Q: The target is a bacterial four helix bundle protein: MRNQKTSTFEDLTVWQRCRELRKKVSNLVKSFPKIEQFRLVDQMIRSARSVTANIAEGYGRYHYQENIQFCRQARGSLYELLDHFTVALDERYIGQKEFDEFRTEIFESIKILNGYIKYLQKEKISE

The starting minibinder is: NNLSKEERKEAKEIANFILRLLDEAIDEVLDEIEAKGVTEESDRELRIIKAADDRVLQWLKSQQ

Here is the predicted structure of the unmutated complex.
């Protein structure tokens, strides 16, 4: 099926998925103590935003290999976000159930991102 | 950097090959987690893979 609008990173399922995660993180951290505003809250927001920013940056690159490398950087930001969630759990800002749900969502996002990377690898070879 | 143009190209190809192997390793660990749940071993494996992934990506970025 042909995309009817200008092709942008906004059409990518992986970007849309990570955008929703980014929104959930932004909402979650509003409940964290104000002492964390320029510490854990800032780190979590930056990591979540870095995911979508890297996917978007890669999409704008002419060469498939550059796109792939930005996607791997986005994957790194997902791992960093997970580490920040372990801090939130340790500090008891979230419970175990909520932590497990976000961890699952992060792992699902990584799997989708790896699928996108594999797609890009195939497109690079078939050129 | 001390590498010739040809050596630098070869090193980048090796780095990209390593990253493809790490992509597959990540998928394998995540599949294991989906099947059996998170364990101390799977946590350790992902941390090691992440560290390797980061180092190779950082090196490639420095070569641009």
């Amino acid at each position: 099926m042909r995309n009817q609008k200008t092709s942008t990173f906004e059409d990518l399922t992986v970007w849309q998925r990570c955008r929703e995660l980014r929104k959930k993180v932004s909402n979650l951290v509003k409940s964290f103590p104000k002492i964390e505003q320029f510490r854990l809250v800032d780190q979590m927001i930056r990591s979540a935003r870095s995911v979508t920013a890297n996917i978007a940056e890669g999409y704008g690159r002419y060469h498939y290999q550059e796109n792939i490398q930005f996607c791997r950087q986005a994957r790194g930001s997902l791992y960093e976000l997970l580490d920040h969630f372990t801090v939130a759990l340790d500090e008891r800002y979230i419970g175990q159930k909520e932590f497990d749900e976000f961890r699952t969502e992060i792992f699902e996002s990584i799997k989708i991102l790896n699928g996108y990377i594999k797609y890009l690898q195939k497109e690079k070879i078939s050129e | 950097n001390n590498l010739s143009k040809e050596e630098r190209k070869e090193a980048k190809e090796i780095a990209n090959f390593i990253l493809r192997l790490l992509d597959e390793a990540i998928d394998e660990v995540l599949d294991e987690i989906e099947a059996k749940g998170v364990t101390e071993e799977s946590d350790r494996e992902l941390r090691i893979i992440k560290a390797a992934d980061d180092r190779v990506l950082q090196w490639l970025k420095s070569q641009q």

A: Every structure and binding outcome here is computed, not measured.

Q: Binder Leu19 rests against target Arg72, and binder Ile33 against target Phe107. What does Leu19→Asp/Ile33→Met do to binding?

A: It sharply weakens predicted binding, and no reliable bound structure emerges. Aspartate might attract arginine, but it probably cannot replace leucine's nonpolar packing. The methionine may share the blame.

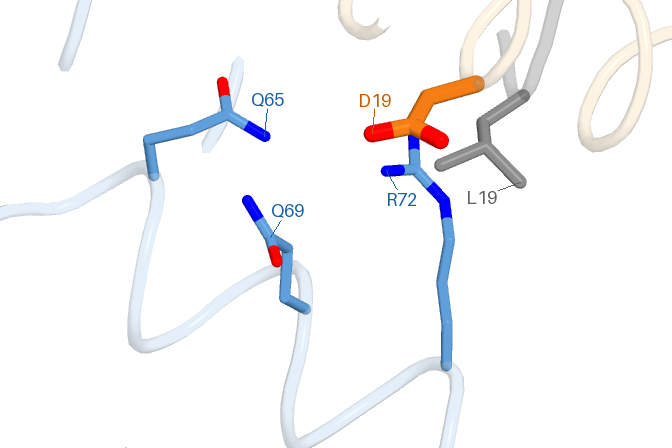
Leu19→Asp is overlaid on the parent's pose, with the old side chain gray, the new one orange, and target Gln65, Gln69 and Arg72 blue. These views use one predicted model apiece and draw its polar contacts as dashes; the description keeps to bonds found in a majority of the models.

Q: Binder Asp53 forms a salt bridge with target Arg75. Does Leu19→Met/Asp53→Lys, which also replaces the leucine against target Arg72, make the binder less effective?

A: Yes, far less in the prediction, which cannot place it with confidence. Lysine likely turns an attraction into repulsion, though neither edit is tested alone.

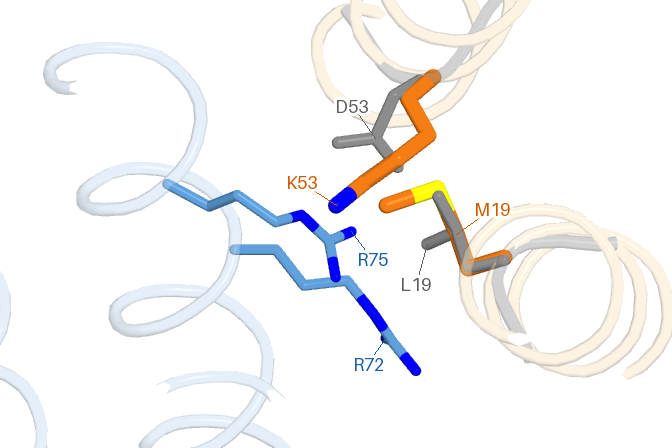
Leu19→Met/Asp53→Lys is superimposed on the parent's pose near target Arg72 and Arg75.

Q: Binder Lys50 lies against target Tyr79. Does Leu19→Tyr/Lys50→Met, altering that contact and the one with target Arg72, make the binder stick better?

A: No, modelled binding is much worse, with no settled arrangement. A tyrosine ring may be too bulky for leucine's place, but its effect cannot be separated from methionine's.

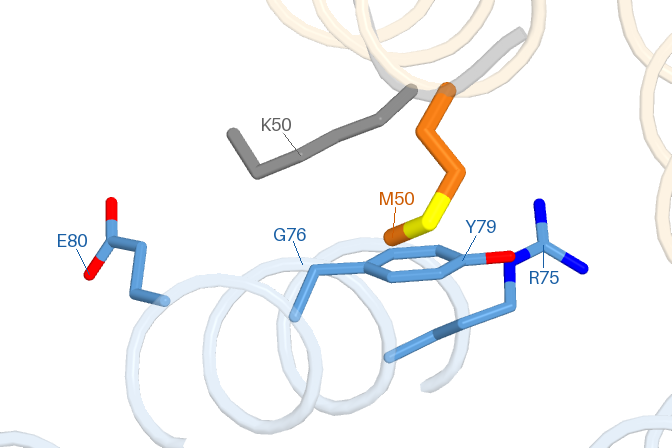
Lys50→Met is overlaid on the parent's pose beside target Arg75, Tyr79 and Glu80.

Q: Binder Lys61 only grazes target Gln73. Does binding survive Lys50→Asp/Lys61→Glu intact, with the lysine on target Tyr79 replaced too?

A: No, it is predicted to weaken greatly, leaving the new contacts uncertain. Aspartate lacks lysine's long carbon chain for covering the ring, and nearby target Glu80 might repel it. The second charge reversal could also matter.

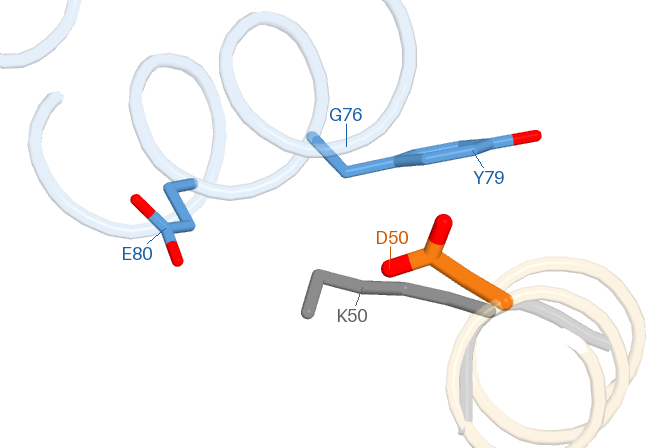
Lys50→Asp is set on the parent's pose near target Gly76, Tyr79 and Glu80.

Q: Binder Arg47 has no lasting target contact, and binder Leu60 just brushes target Gln69. True or false: Arg47→His/Leu60→Thr would impair recognition?

A: False; predicted recognition improves, and both edits enter the parent sequence. His47 also lacks a steady partner and Thr60 only brushes the same glutamine, so the contacts do not explain the gain.

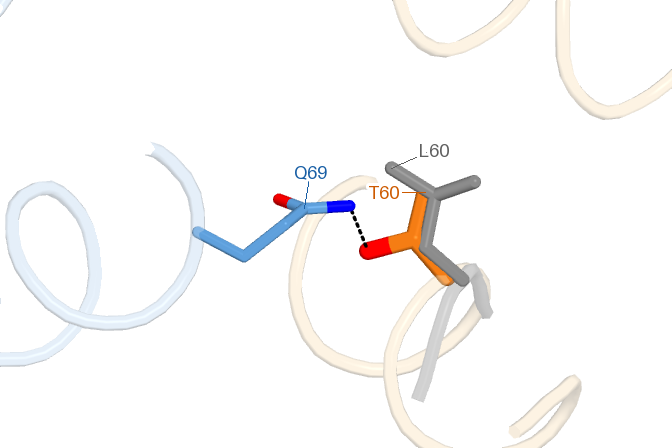
Leu60→Thr is shown beside target Gln69.

Q: Binder Asp27 sits against target Asn114, hydrogen-bonds to it and pairs with target Lys118, while binder Ile33 meets target Phe107. Does Asp27→Met/Ile33→Phe improve binding?

A: No, computed binding is far worse, without a dependable complex. Methionine cannot reproduce aspartate's polar links, a plausible cause, and the larger phenylalanine may add crowding.

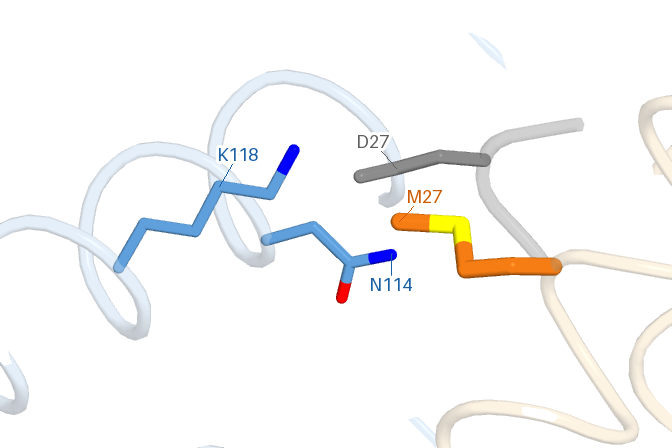
Asp27→Met is overlaid on the parent's pose near target Asn114 and Lys118.

Q: Binder Lys61 now hydrogen-bonds to target Gln73, and binder Lys50 still lies on target Tyr79. What does Lys50→Asn/Lys61→Pro do to binding?

A: It weakens predicted binding severely, and the binder's placement is unclear. Asparagine probably covers the ring poorly, while proline cannot donate that hydrogen bond and may distort the binder's second helix.

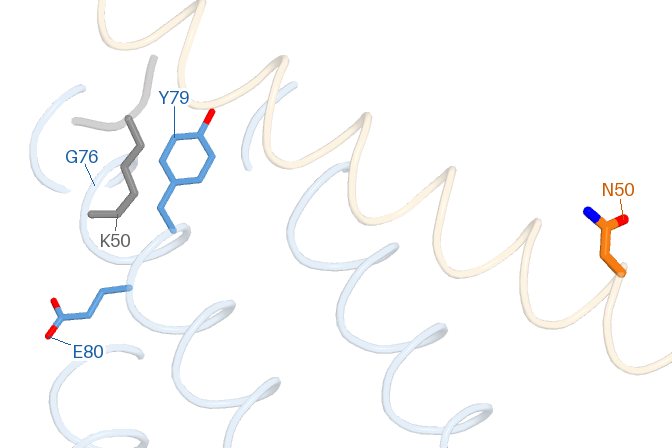
Lys50→Asn is superimposed on the parent's pose beside target Gly76, Tyr79 and Glu80.

Q: Binder Leu19 leans on target Arg72, whereas the binder's terminal Gln64 has no regular partner. Does Leu19→Glu/Gln64→Ser render the binder less effective?

A: Yes, much less by prediction, with no trustworthy bound structure. Losing leucine is the likelier cause: as with aspartate, an opposite charge seems a poor substitute for nonpolar contact along the arginine.

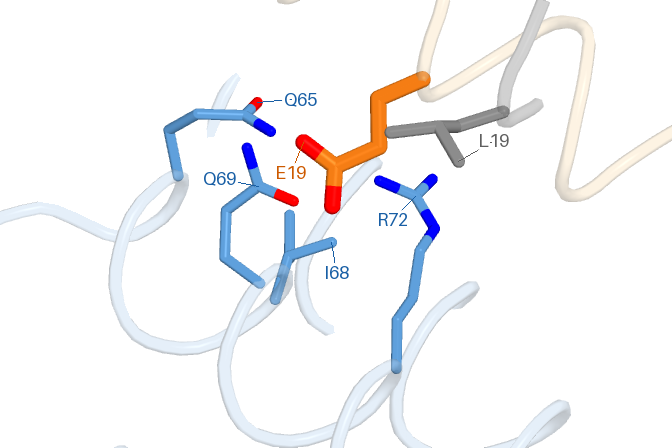
Leu19→Glu is set on the parent's pose among target Gln65, Ile68, Gln69 and Arg72.

Q: Binder Asp23 forms salt bridges with target Arg72 and Arg75, and binder Lys61 bonds to target Gln73. Does Asp23→Glu/Lys61→Asn make the binder stick better?

A: No, expected binding drops steeply, and the complex is unresolved. Glutamate keeps the charge, but its extra carbon may misplace it between the arginines. The shorter asparagine may also fall short of the glutamine.

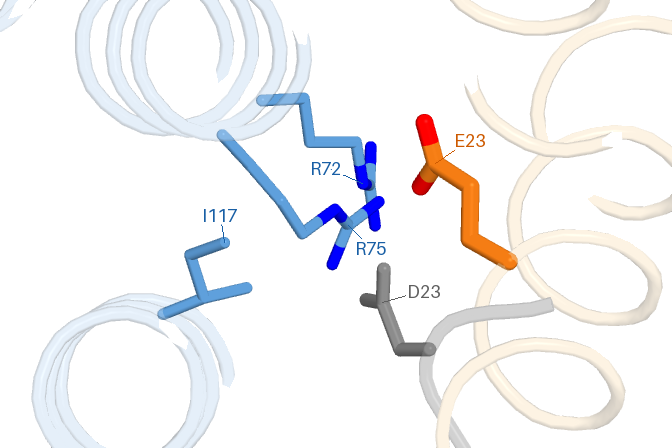
Asp23→Glu is overlaid on the parent's pose near target Arg72, Arg75 and Ile117.

Q: Binder Glu24 pairs with target Lys118, and binder Lys50 contacts target Tyr79. Does binding survive Glu24→Asp/Lys50→Ile intact?

A: Yes, and it is predicted to improve, so both edits join the parent sequence. Asp24 keeps the salt bridge and Ile50 the ring contact. Binder His47 gains a backbone hydrogen bond with target Tyr79, and binder Leu57 settles against target Gln69. Nonpolar isoleucine plausibly suits the ring better, though either edit could be responsible.

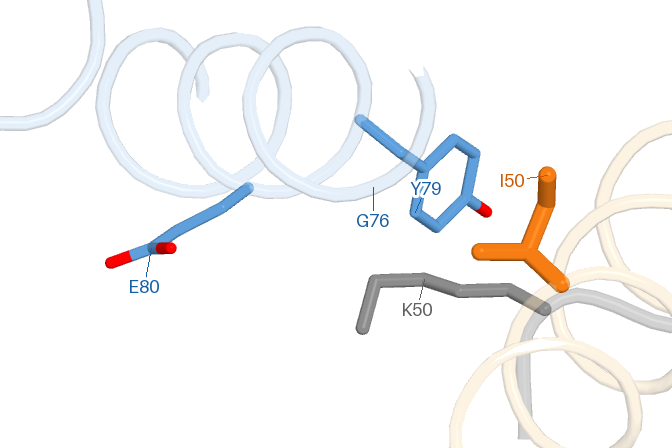
Lys50→Ile appears beside target Gly76, Tyr79 and Glu80.

Q: Binder Asp43 skims target Tyr79, and binder Thr60 now hydrogen-bonds to target Gln69. True or false: Asp43→Leu/Thr60→Leu would impair recognition?

A: False; modelled recognition improves, and the parent sequence takes both edits. Leu43 lightly touches target Tyr79, Arg103 and Phe107, and binder His47 adds a hydrogen bond to that tyrosine. The restored Leu60 merely brushes the glutamine. Removing a charge beside aromatic rings may be what helps, but this round does not isolate it.

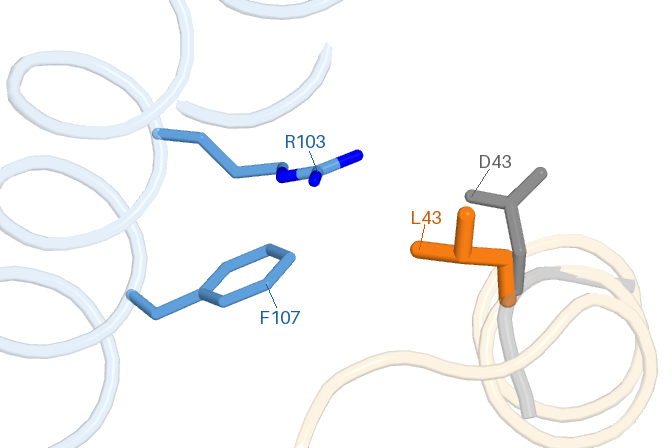
Asp43→Leu is shown with target Arg103 and Phe107.

Q: Binder Leu19 still rests on target Arg72, and binder Asp53 pairs with target Arg75. Does Leu19→Gly/Asp53→Thr improve binding?

A: No, it makes predicted binding worse. Each new residue hardly reaches its arginine, although binder Asn16 gains packing against target Gln65. The lost leucine contact and salt bridge probably cost binding, and glycine may loosen the helix.

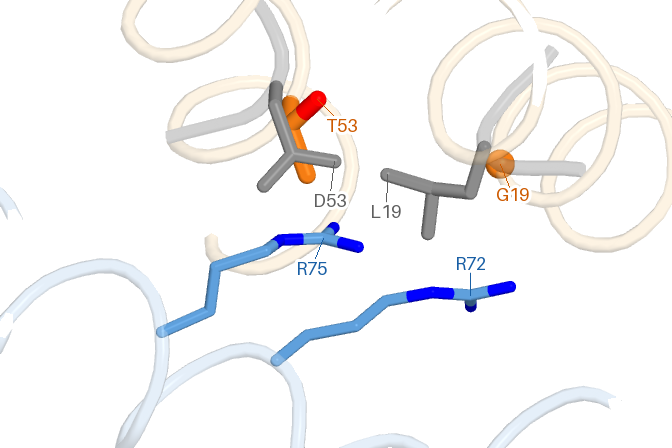
Leu19→Gly/Asp53→Thr appears with target Arg72 and Arg75.

Q: Besides bridging those arginines, binder Asp23 has a backbone hydrogen bond with target Asn114. Binder Leu57 nestles against target Gln69, Arg72 and Gln73. What does Asp23→Gln/Leu57→His do to binding?

A: It greatly weakens computed binding, leaving no convincing placement. Neutral glutamine cannot form the salt bridges, and polar histidine may fit leucine's niche poorly.

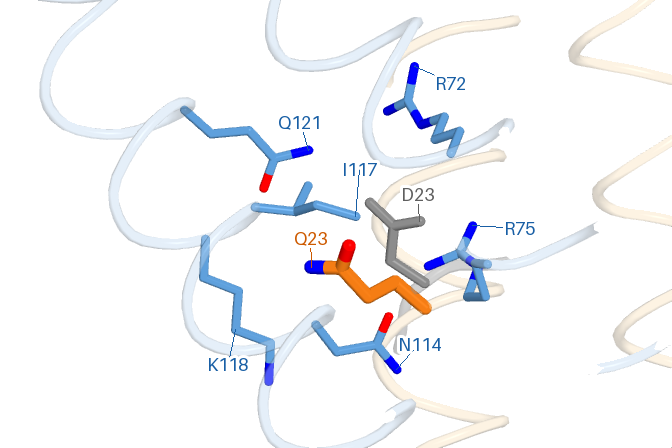
Asp23→Gln is shown among target Arg72, Arg75, Asn114 and Lys118.

Q: Binder Ile33 contacts target Phe107, and binder Leu57 occupies that same niche. Does Ile33→Leu/Leu57→Glu render the binder less effective?

A: Yes, it is predicted to be far less effective. Leu33 still meets the ring, and Glu57 both lies against target Arg72 and forms a salt bridge with it, but no longer packs against the glutamines. The new charge pair may not repay that loss, though the changed shape at position 33 could contribute.

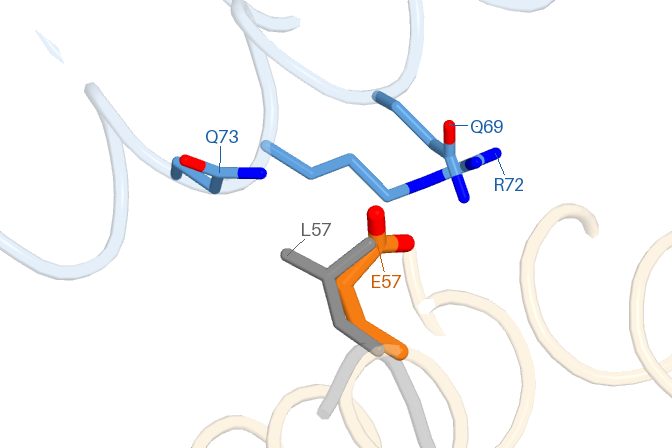
Leu57→Glu appears beside target Gln69, Arg72 and Gln73.

Q: Binder Lys61 lies along target Gln73 and hydrogen-bonds to it, while binder Gln64 now bonds to target Gln69. Does Lys61→Arg/Gln64→Ser make the binder stick better?

A: No, predicted binding stays roughly where it is, and the parent sequence is unchanged. Arg61 preserves lysine's contacts, while Ser64 loses the hydrogen bond, suggesting that this terminal link matters little.

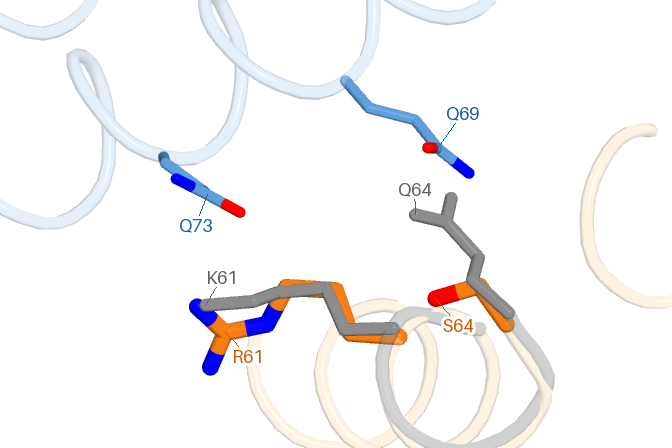
Lys61→Arg/Gln64→Ser is shown with target Gln69 and Gln73.

Q: Binder Leu46 sits against target Tyr79 and Phe107, and binder Leu43 grazes both rings and target Arg103. Does binding survive Leu43→Arg/Leu46→Arg intact?

A: No, modelled binding falls sharply. Arg43 has no steady contact, and Arg46 keeps only the phenylalanine. Binder Val38 loses its packing against target Arg103, and binder His47 loses a hydrogen bond to target Tyr79. Added positive charges probably suit this largely nonpolar patch poorly, especially beside an arginine.

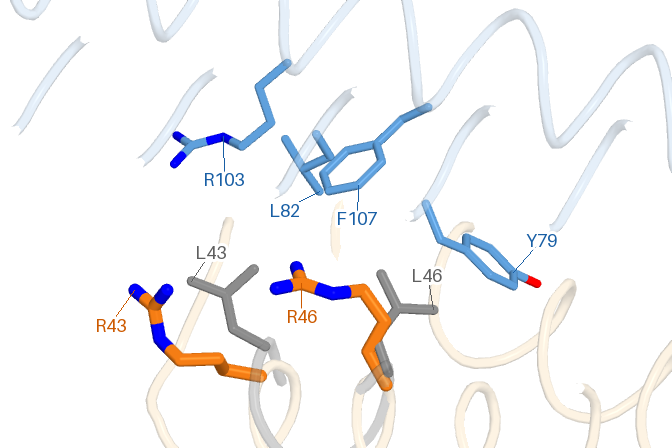
Leu43→Arg/Leu46→Arg appears among target Tyr79, Leu82, Arg103 and Phe107.

Q: Which design comes out best overall?

A: The one carrying Glu24→Asp/Asp43→Leu/Arg47→His/Lys50→Ile, with position 60 back to leucine. It is predicted to bind far better than the start, through a confidently modelled interface: NNLSKEERKEAKEIANFILRLLDDAIDEVLDEIEAKGVTEESLRELHIIIAADDRVLQWLKSQQ

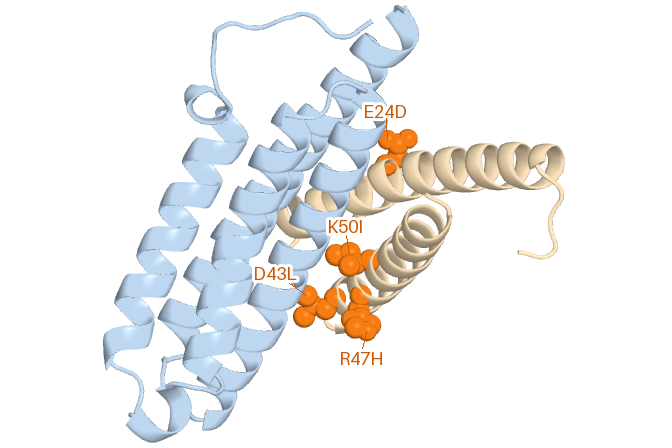
The final complex shows the target in pale blue and the binder in pale orange, with side chains that differ from the start as orange spheres.

Q: What does this target want from a binder?

A: The predictions favor acidic side chains facing its basic ones: binder Asp23 and Asp53 at the target's Arg72 and Arg75 patch, and binder Asp24 and Asp27 at target Lys118. Binder Asp31 and Glu34 also pair with target Lys111, though no round tests them.

They favor aliphatic packing too: binder Leu19 and Leu57 along target Arg72, and binder Leu30, Ile33, Leu46 and Ile50 across target Tyr79 and Phe107, with binder Leu43 at the rim. Binder His47 hydrogen-bonds to that tyrosine, and lysine or arginine at binder position 61 reaches target Gln73.

Because the edits come in pairs, the warnings are inferences. The predictions argue against replacing binder Leu19, lengthening Asp23, removing the charge at 23, 27 or 53, putting short polar residues at 50 or proline at 61, and trading Leu43, Leu46 or Leu57 for charged side chains.